Student: The target is the transcription antitermination protein NusB from a Planctomycetota bacterium: MSRRSRAREVALQSLYQADLNPGVDPRDRTRFHKGRLRSAELVAFADGLVDGVVRHRDALVAAIDGRAEHWRFSRMAATDRTVLLIAAFELLHTDTPGPVVVDEAIELSRRYGSEASPRFVAGILGRLLADRAVPGQPAPAQG

The starting minibinder is: MSEEEKKEVLELFEKAFLEAIESGEKQEFIKAQFALYQFAFNYSDDFIYEFIDRIDELYDEYFKNQ

Co-folded model of the target and the binder:
């Protein structure tokens, strides 16, 4: 497991708590990340994922919900929701290569989800990756 | 927490993990892990983080290669 894969896993562990308890102090999340990760760089990476998801939650939920054919976000298992929130944040707000984000999400869903979770997560994130717009890129001329 | 209370907490979690391993119930192991993460979120001490690392190793040993 790569160092960033480990940091994503720790971010999932803490975000799961934050999703259940929205009033959690960001310092409590950073404390947990520090206890689980060995480097300030990895702590900052995990903090960035969790803080980013919290800040953009409504938009991330909408993006996920719009690409889930039979399941509203609120009806998904909590672990699948958390994996999807982290991955959607990375796809839409970071420069991490899209295929890497999707592969990492599938691995997390393999551990924490049901037998159906990897396929479910891959389907949603594959559609999101295919549909995403590069920020600041001009739209094609209407014609 | 006293040292005695720390031992009691770890024994309760360890029992849950060992029962999940014995039954082969991955989802029960994962459920207990999230309970452990919640405890660690509320109680920040090296003993609990070291225990979590050991539990991660147990998961890899008994469930990752399934």
């Amino acid at each position: 497991m790569s160092r960033r894969s480990r940091a994503r896993e720790v971010a999932l562990q803490s975000l799961y708590q934050a999703d259940l308890n929205p009033g959690v102090d960001p310092r409590d999340r950073t404390r947990f990340h520090k206890g689980r990760l060995r480097s300030a760089e990895l702590v900052a990476f995990a903090d960035g994922l969790v803080d980013g998801v919290v800040r953009h939650r409504d938009a991330l939920v909408a993006a996920i919900d719009g690409r889930a054919e039979h399941w509203r976000f609120s009806r998904m298992a909590a672990t699948d929701r958390t994996v999807l929130l982290i991955a959607a944040f990375e796809l839409l707000h970071t420069d991490t290569p899209g295929p890497v984000v999707v592969d990492e999400a599938i691995e997390l869903s393999r551990r924490y989800g049901s037998e159906a979770s990897p396929r479910f997560v891959a389907g949603i994130l594959g559609r999101l990756l295919a549909d995403r717009a590069v920020p600041g890129q001009p739209a094609p001329a209407q014609g | 927490m006293s040292e005695e209370e720390k031992k009691e907490v770890l024994e309760l979690f360890e029992k849950a993990f060992l029962e999940a391993i014995e039954s082969g119930e991955k989802q029960e192991f994962i459920k207990a892990q999230f309970a452990l993460y919640q405890f660690a979120f509320n109680y920040s001490d090296d003993f609990i983080y070291e225990f979590i690392d050991r539990i991660d190793e147990l998961y890899d040993e008994y469930f990752k290669n399934q």

Tutor: All structures and binding effects here are computational predictions, with no experimental measurements behind them.

Student: What does K26→L/F34→V/S44→T do?

Tutor: Predicted affinity decreases sharply, and the candidate cannot be placed reliably on the target. In the starting binder, K26 hydrogen-bonds to the backbone of target R110 and R111, F34 rests against target L12, Y16, T79 and Y112, and S44 lies against target R31. Leucine's side chain cannot donate hydrogen bonds, and valine is much smaller than phenylalanine, so either loss could matter.

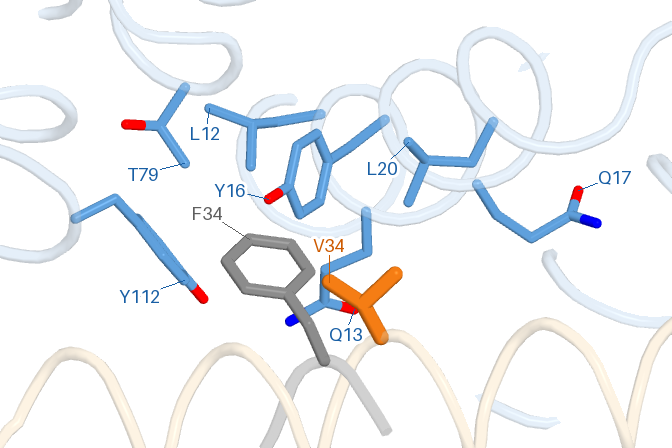
Binder F34→V is shown near target L12, Y16, T79 and Y112, with the old side chain gray, the new one orange and target residues blue. Here and below, any dashes link polar atoms that lie close in one sampled model; a bond that most other predictions lack is treated as absent in the text.

Student: How about K26→G/Y37→T?

Tutor: The calculation strongly disfavors it. Both positions lie in the binder's second helix. G26 makes no lasting contact, while T37 still reaches target F32 but loses the tyrosine's packing and hydrogen bond with target Q13. Threonine is probably too short to span both residues.

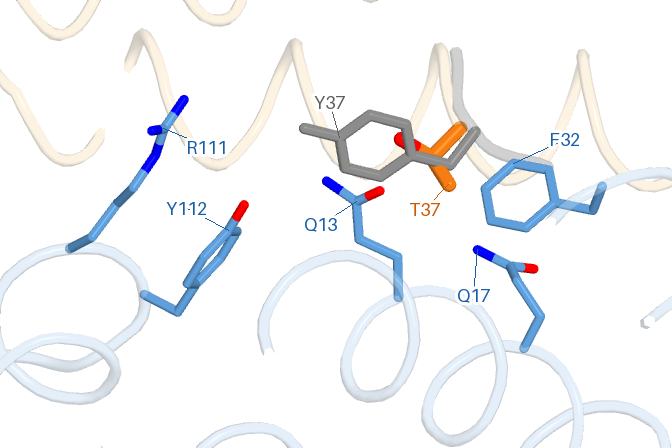
Binder Y37→T is shown with target Q13 and F32.

Student: What happens with I30→L/N42→A/D56→Q?

Tutor: There is a large decrease in predicted affinity. L30 keeps the isoleucine's contacts with target R111 and Y112, and position 42 has no stable contact in either form. D56, in the binder's third helix, forms salt bridges with target R6, R36 and R111, whereas neutral glutamine only grazes the surface. Removing an acid from among these arginines is the likeliest cause, though it is not tested alone.

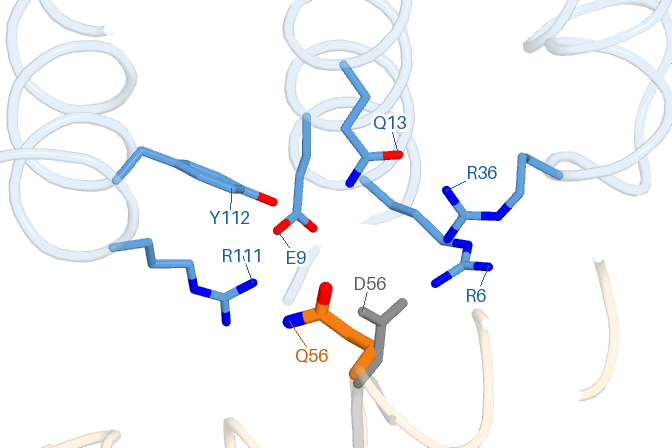
Binder D56→Q is shown among target R6, R36 and R111.

Student: And Y49→W/I52→E?

Tutor: This pair is heavily disfavored by the calculation. W49 covers target F32, G35 and R36, as the tyrosine does. I52 lies against target R36, and glutamate keeps that contact while adding salt bridges to R6 and R36. However, binder D53 loses its bridge to R6, binder Y37 its hydrogen bond to Q13, and binder A40 its contact with F32. The new acid may simply compete with an existing one.

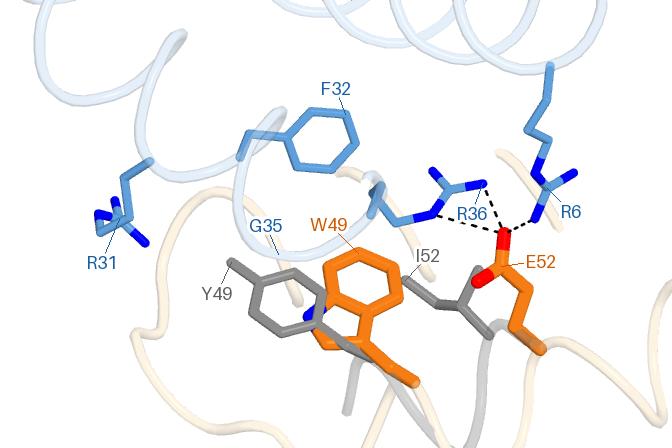
Binder Y49→W/I52→E is shown with target R6, F32, G35 and R36.

Student: What about Q38→G/F41→I?

Tutor: Predicted affinity increases, and this candidate becomes the parent sequence. Glycine gives up most of the glutamine's contact with target Q17. I41 retains the phenylalanine's contacts with target S14, Q17, D28 and F32, but not V24, R29 or R31. Meanwhile, new hydrogen bonds join the backbone of binder F34 to Q17, and binder Y59 to the backbone of target R111. Smaller side chains may let the helix settle more comfortably, but neither mutation can be credited separately.

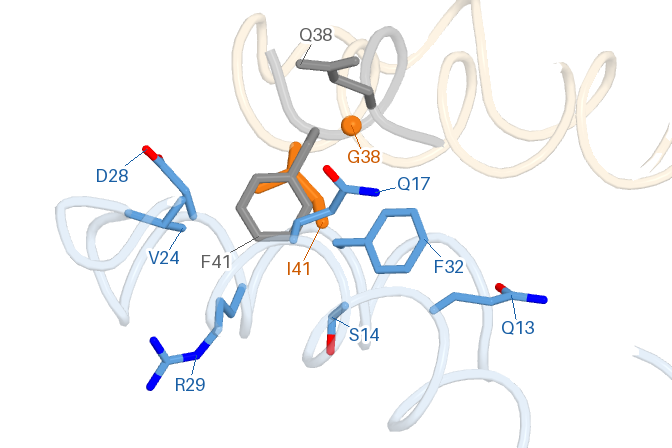
Binder Q38→G/F41→I is shown with target S14, Q17, D28 and F32.

Student: What does Y37→R/I41→Y do to the new parent sequence?

Tutor: Predicted affinity decreases greatly, leaving no trustworthy binding arrangement. Both original residues contact target F32. Arginine replaces a ring with a positive charge near an arginine-rich surface, and tyrosine brings bulk and a hydroxyl to the isoleucine's site. Either might fit poorly.

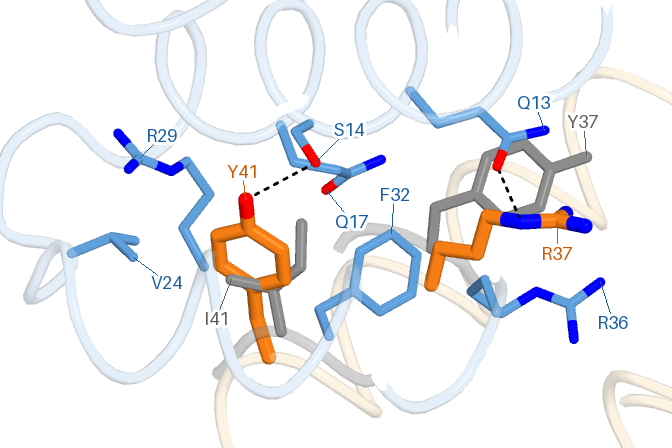
Binder Y37→R/I41→Y is shown near target Q13, Q17 and F32.

Student: How does A40→K/I41→F/I52→Y fare?

Tutor: It is strongly disfavored by the calculation. Y52 adds target F32 to the isoleucine's contact with R36, but positions 40 and 41, which both touch F32 in the parent sequence, lose their hold on the target. Since F41 makes broad contacts in the starting binder, its detachment here probably reflects the accompanying changes, perhaps a long, charged lysine replacing a small alanine.

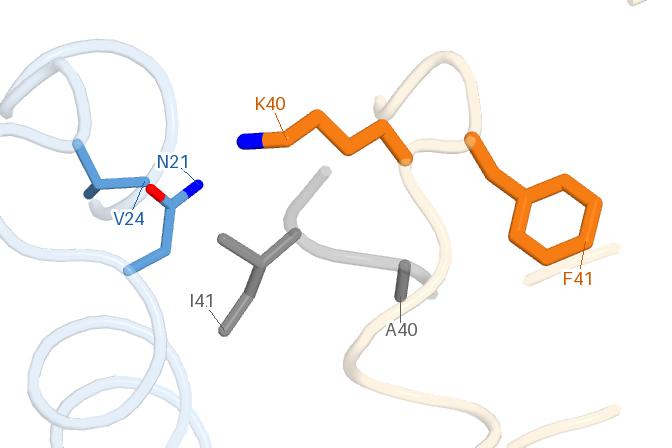
Binder A40→K/I41→F is shown near target N21 and V24, with the old binder laid onto the new pose.

Student: And F13→L/Y37→F/F63→L?

Tutor: The calculation favors this one, so it becomes the parent sequence. Binder position 13, in the first helix, stays off the interface, and L63 gains only a glancing contact with target R111. F37 still sits against target Q13 and F32 without the tyrosine's hydrogen bond, suggesting that the ring matters more than the hydroxyl. Binder D60 gains a salt bridge to R111, although binder Q33 loses its hydrogen bond there and binder D56 comes close to the like-charged target E9. Which mutation supplies the gain is unresolved.

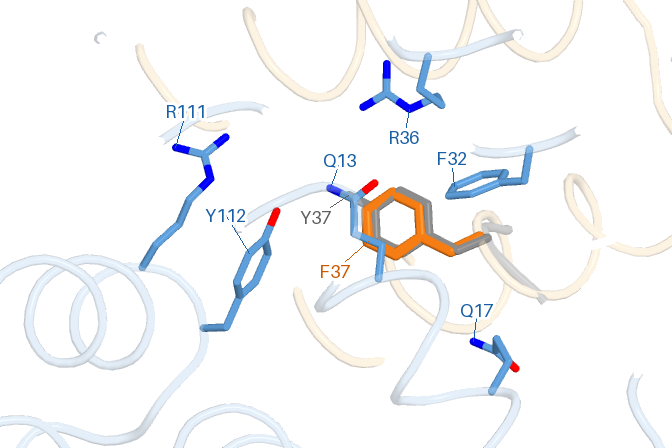
Binder Y37→F is shown with target Q13 and F32.

Student: What is the effect of I41→L/S44→M?

Tutor: A steep decrease in predicted affinity. Leucine keeps target Q17 and F32 and reaches R29, but loses S14 and D28. In the binder's loop, methionine touches target R31 and F32 but lacks the hydrogen bond that S44 now makes to R31. Side-chain shape at 41 and a small polar group at 44 may both matter.

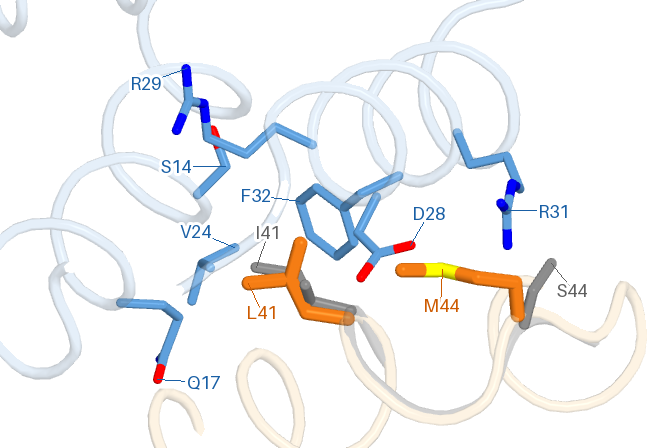
Binder I41→L/S44→M is shown with target S14, D28, R31 and F32.

Student: What about F37→T/L63→N?

Tutor: Predicted affinity decreases substantially. T37 still touches target Q13 and F32 and adds a hydrogen bond to Q17, while N63 loses the leucine's faint contact with target R111. The bridge from binder D53 to target R6 also disappears. A new hydrogen bond apparently cannot make up for these changes, which include losing the ring's broad surface.

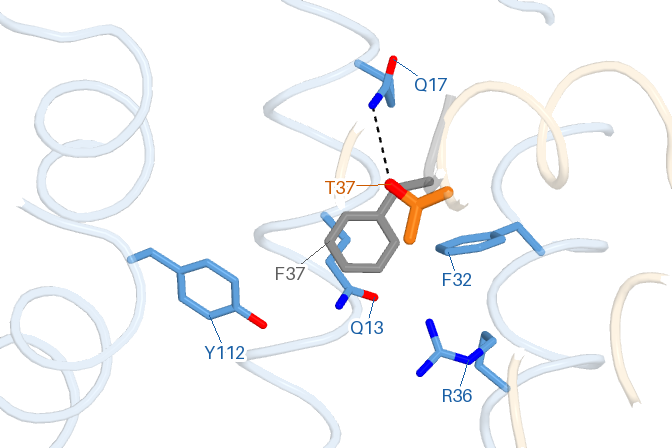
Binder F37→T is shown with target Q13, Q17 and F32.

Student: And F37→R/Y59→F?

Tutor: The calculation disfavors it by a wide margin and finds no dependable placement. Arginine again replaces the ring facing target Q13 and F32. Phenylalanine at 59 also removes the hydroxyl available for hydrogen bonding to the backbone of target R111, so there are plausible costs on both helices.

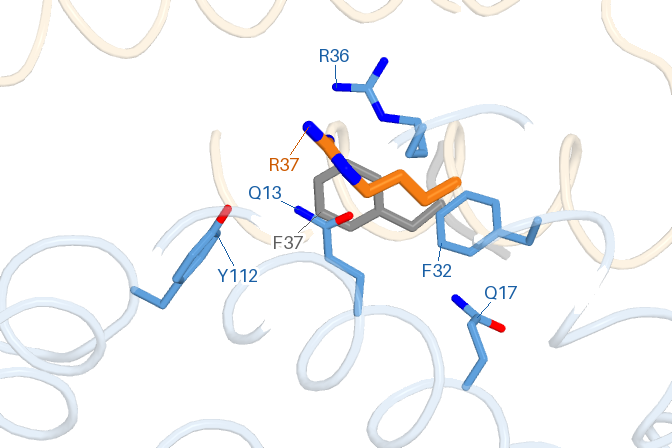
Binder F37→R is shown near target Q13, F32 and R36.

Student: How about F34→V/F37→N/S44→E?

Tutor: Predicted affinity decreases drastically, and the binder's position becomes uncertain. The candidate removes the ring against target Y16, T79 and Y112 along with the ring against Q13 and F32. Glutamate might seem a good partner for target R31, but it does not rescue a helix stripped of so much hydrophobic surface.

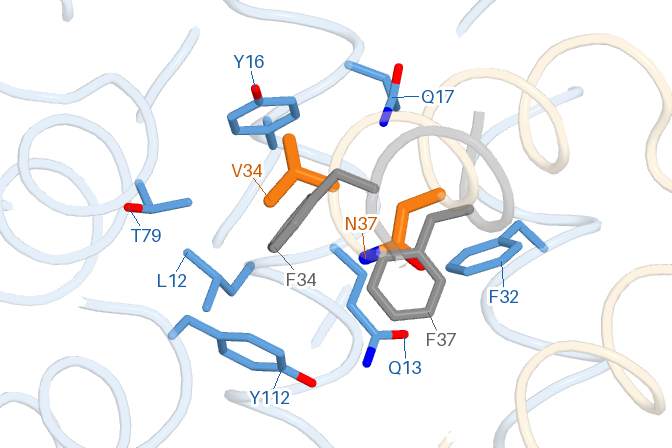
Binder F34→V/F37→N is shown near target Q13, Y16, F32 and Y112, with the variant laid onto the earlier design's pose.

Student: What does F37→V/I41→K give?

Tutor: A large decrease in predicted affinity, without a convincing complex. Valine is hydrophobic but covers less than the ring, and lysine puts a charge where isoleucine meets target F32. Target D28 is nearby, yet any attraction to it seems insufficient.

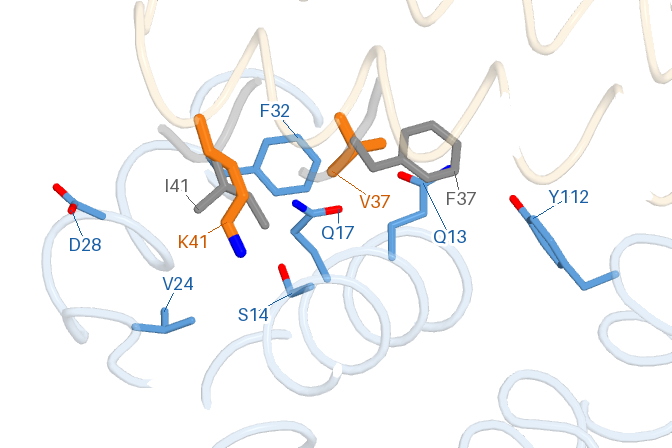
Binder F37→V/I41→K is shown near target Q13, D28 and F32.

Student: What happens with G38→S/A40→N?

Tutor: These mutations are strongly disfavored by the calculation. Their own contacts change little: position 38 still brushes target Q17, and position 40 still meets target F32. Elsewhere, the binder loses hydrogen bonds from Q27 to the backbone of target G113 and from the F34 backbone to Q17, plus the D53 bridge to target R6. Larger, polar side chains may nudge the helix out of place.

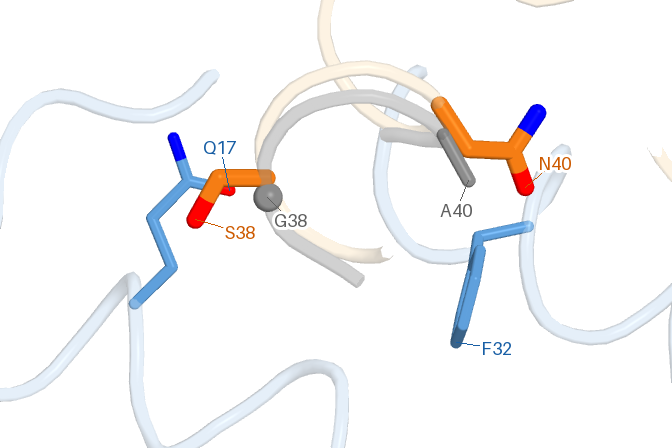
Binder G38→S/A40→N is shown with target Q17 and F32.

Student: And Q33→D/Y49→D/I52→E?

Tutor: Predicted affinity decreases markedly, and no reliable arrangement emerges. Binder Q33 only skims target Y112, but Y49 covers target F32, G35 and R36, and I52 also lies against R36. Acids sacrifice that hydrophobic cover and may repel binder D53 and D56. An arginine-rich target does not necessarily reward more negative charge.

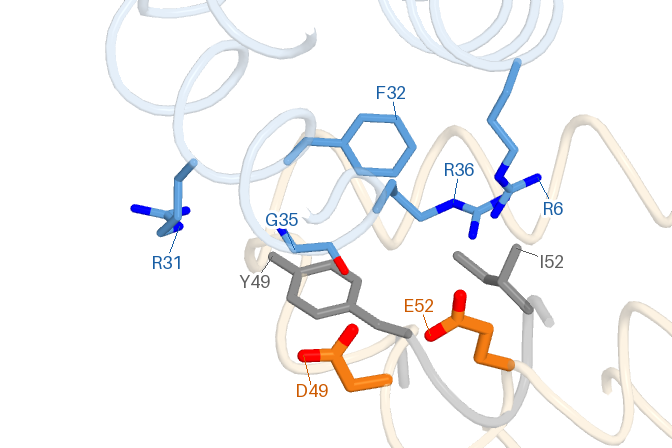
Binder Y49→D/I52→E is shown near target F32, G35 and R36, with the variant laid onto the earlier design's pose.

Student: How does K26→E/G38→L/N42→D do?

Tutor: The calculation heavily disfavors it and cannot settle on a binding mode. In the parent sequence, K26 hydrogen-bonds to the backbone of target R110 and G113, and glutamate cannot replace it as a donor to carbonyl oxygens. Leucine at 38 may also crowd target Q17. Binder N42 has no lasting contact to lose.

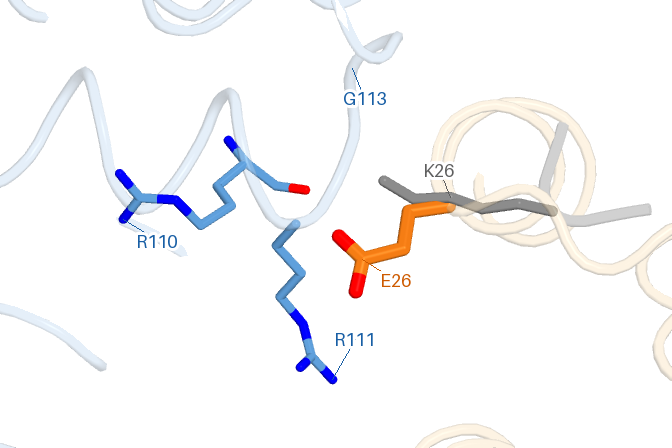
Binder K26→E is shown near target R110, R111 and G113, with the variant laid onto the earlier design's pose.

Student: What about G38→P/Y49→W?

Tutor: Predicted affinity decreases sharply, with no well-defined complex. Proline at 38, beside target Q17, is likely to distort the binder's second helix. Tryptophan at 49 keeps the tyrosine's contacts in an earlier candidate, which makes proline the stronger suspect, although that candidate is disfavored too.

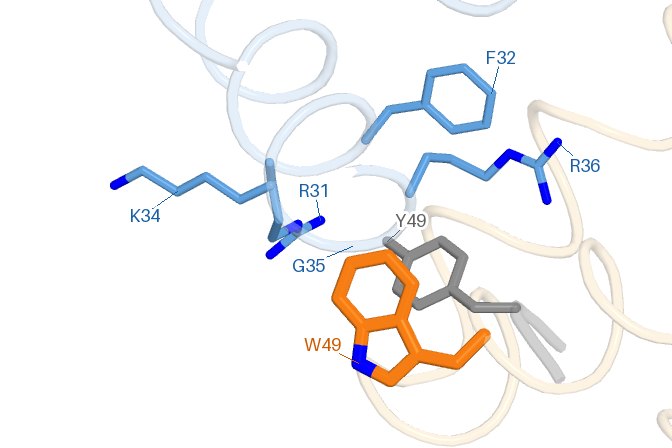
Binder Y49→W is shown near target F32, G35 and R36.

Student: And A40→N/Y59→T/D60→E?

Tutor: It is greatly disfavored by the calculation. N40 still meets target F32, and E60 preserves the salt bridge to target R111. T59, however, scarcely reaches R111, giving up the tyrosine's packing and its hydrogen bond to that backbone. Binder D53 also loses its bridges to target R6 and R36, so the cost may extend along the third helix.

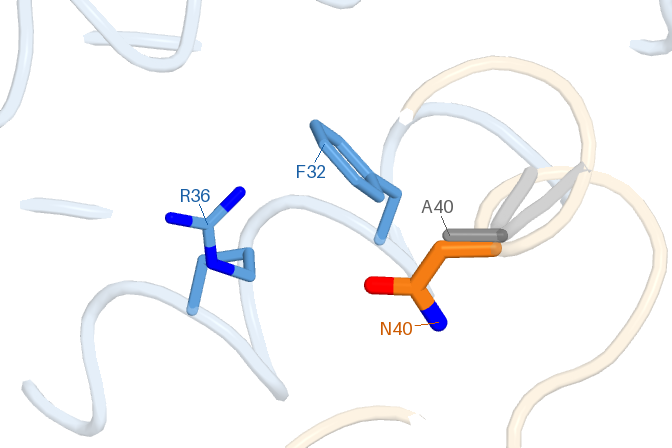
Binder A40→N is shown with target F32 and R36.

Student: Which design is best overall?

Tutor: The one carrying F13→L/Y37→F/Q38→G/F41→I/F63→L. Its predicted affinity is far above that of the start, and its interface is modelled with confidence. Its sequence is: MSEEEKKEVLELLEKAFLEAIESGEKQEFIKAQFALFGFAINYSDDFIYEFIDRIDELYDEYLKNQ

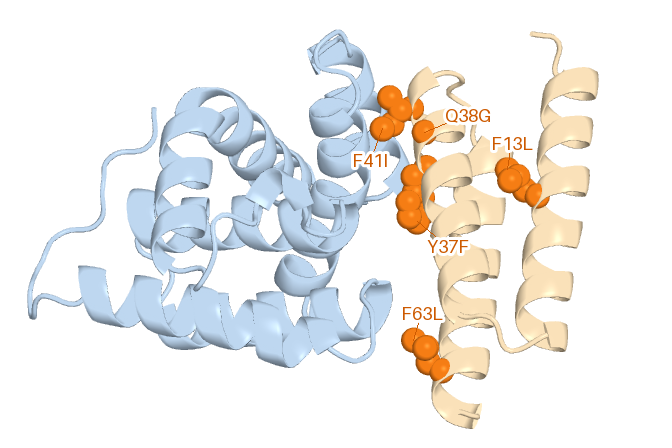
The final complex is shown with the target pale blue, the binder pale orange and the side chains that differ from the start as orange spheres.

Student: What does this target want from a binder?

Tutor: Every candidate combines mutations, so preferences at single positions remain inferences. The predictions favor a hydrophobic face on the binder's second helix: I30 against target Y112, an aromatic ring at 34 against Y16, T79 and Y112, another at 37 against Q13 and F32, and isoleucine at 41 against S14, Q17, D28 and F32. Small residues at 38 and 40 appear to suit this close fit.

Around that face, they favor hydrogen bonds from binder K26 and Q27 to the target backbone around R110 and G113, and from binder S44 to target R31. On the third helix, Y49 and I52 cover target R36, acids at 53 and 56 pair with R6 and R36, and Y59 and D60 hold R111.

They disfavor candidates that shrink the rings at 34 or 37, put positive charges at 37, 40 or 41, place bulk or proline at 38, neutralize D56, or trade the hydrophobic residues at 49 and 52 for acids.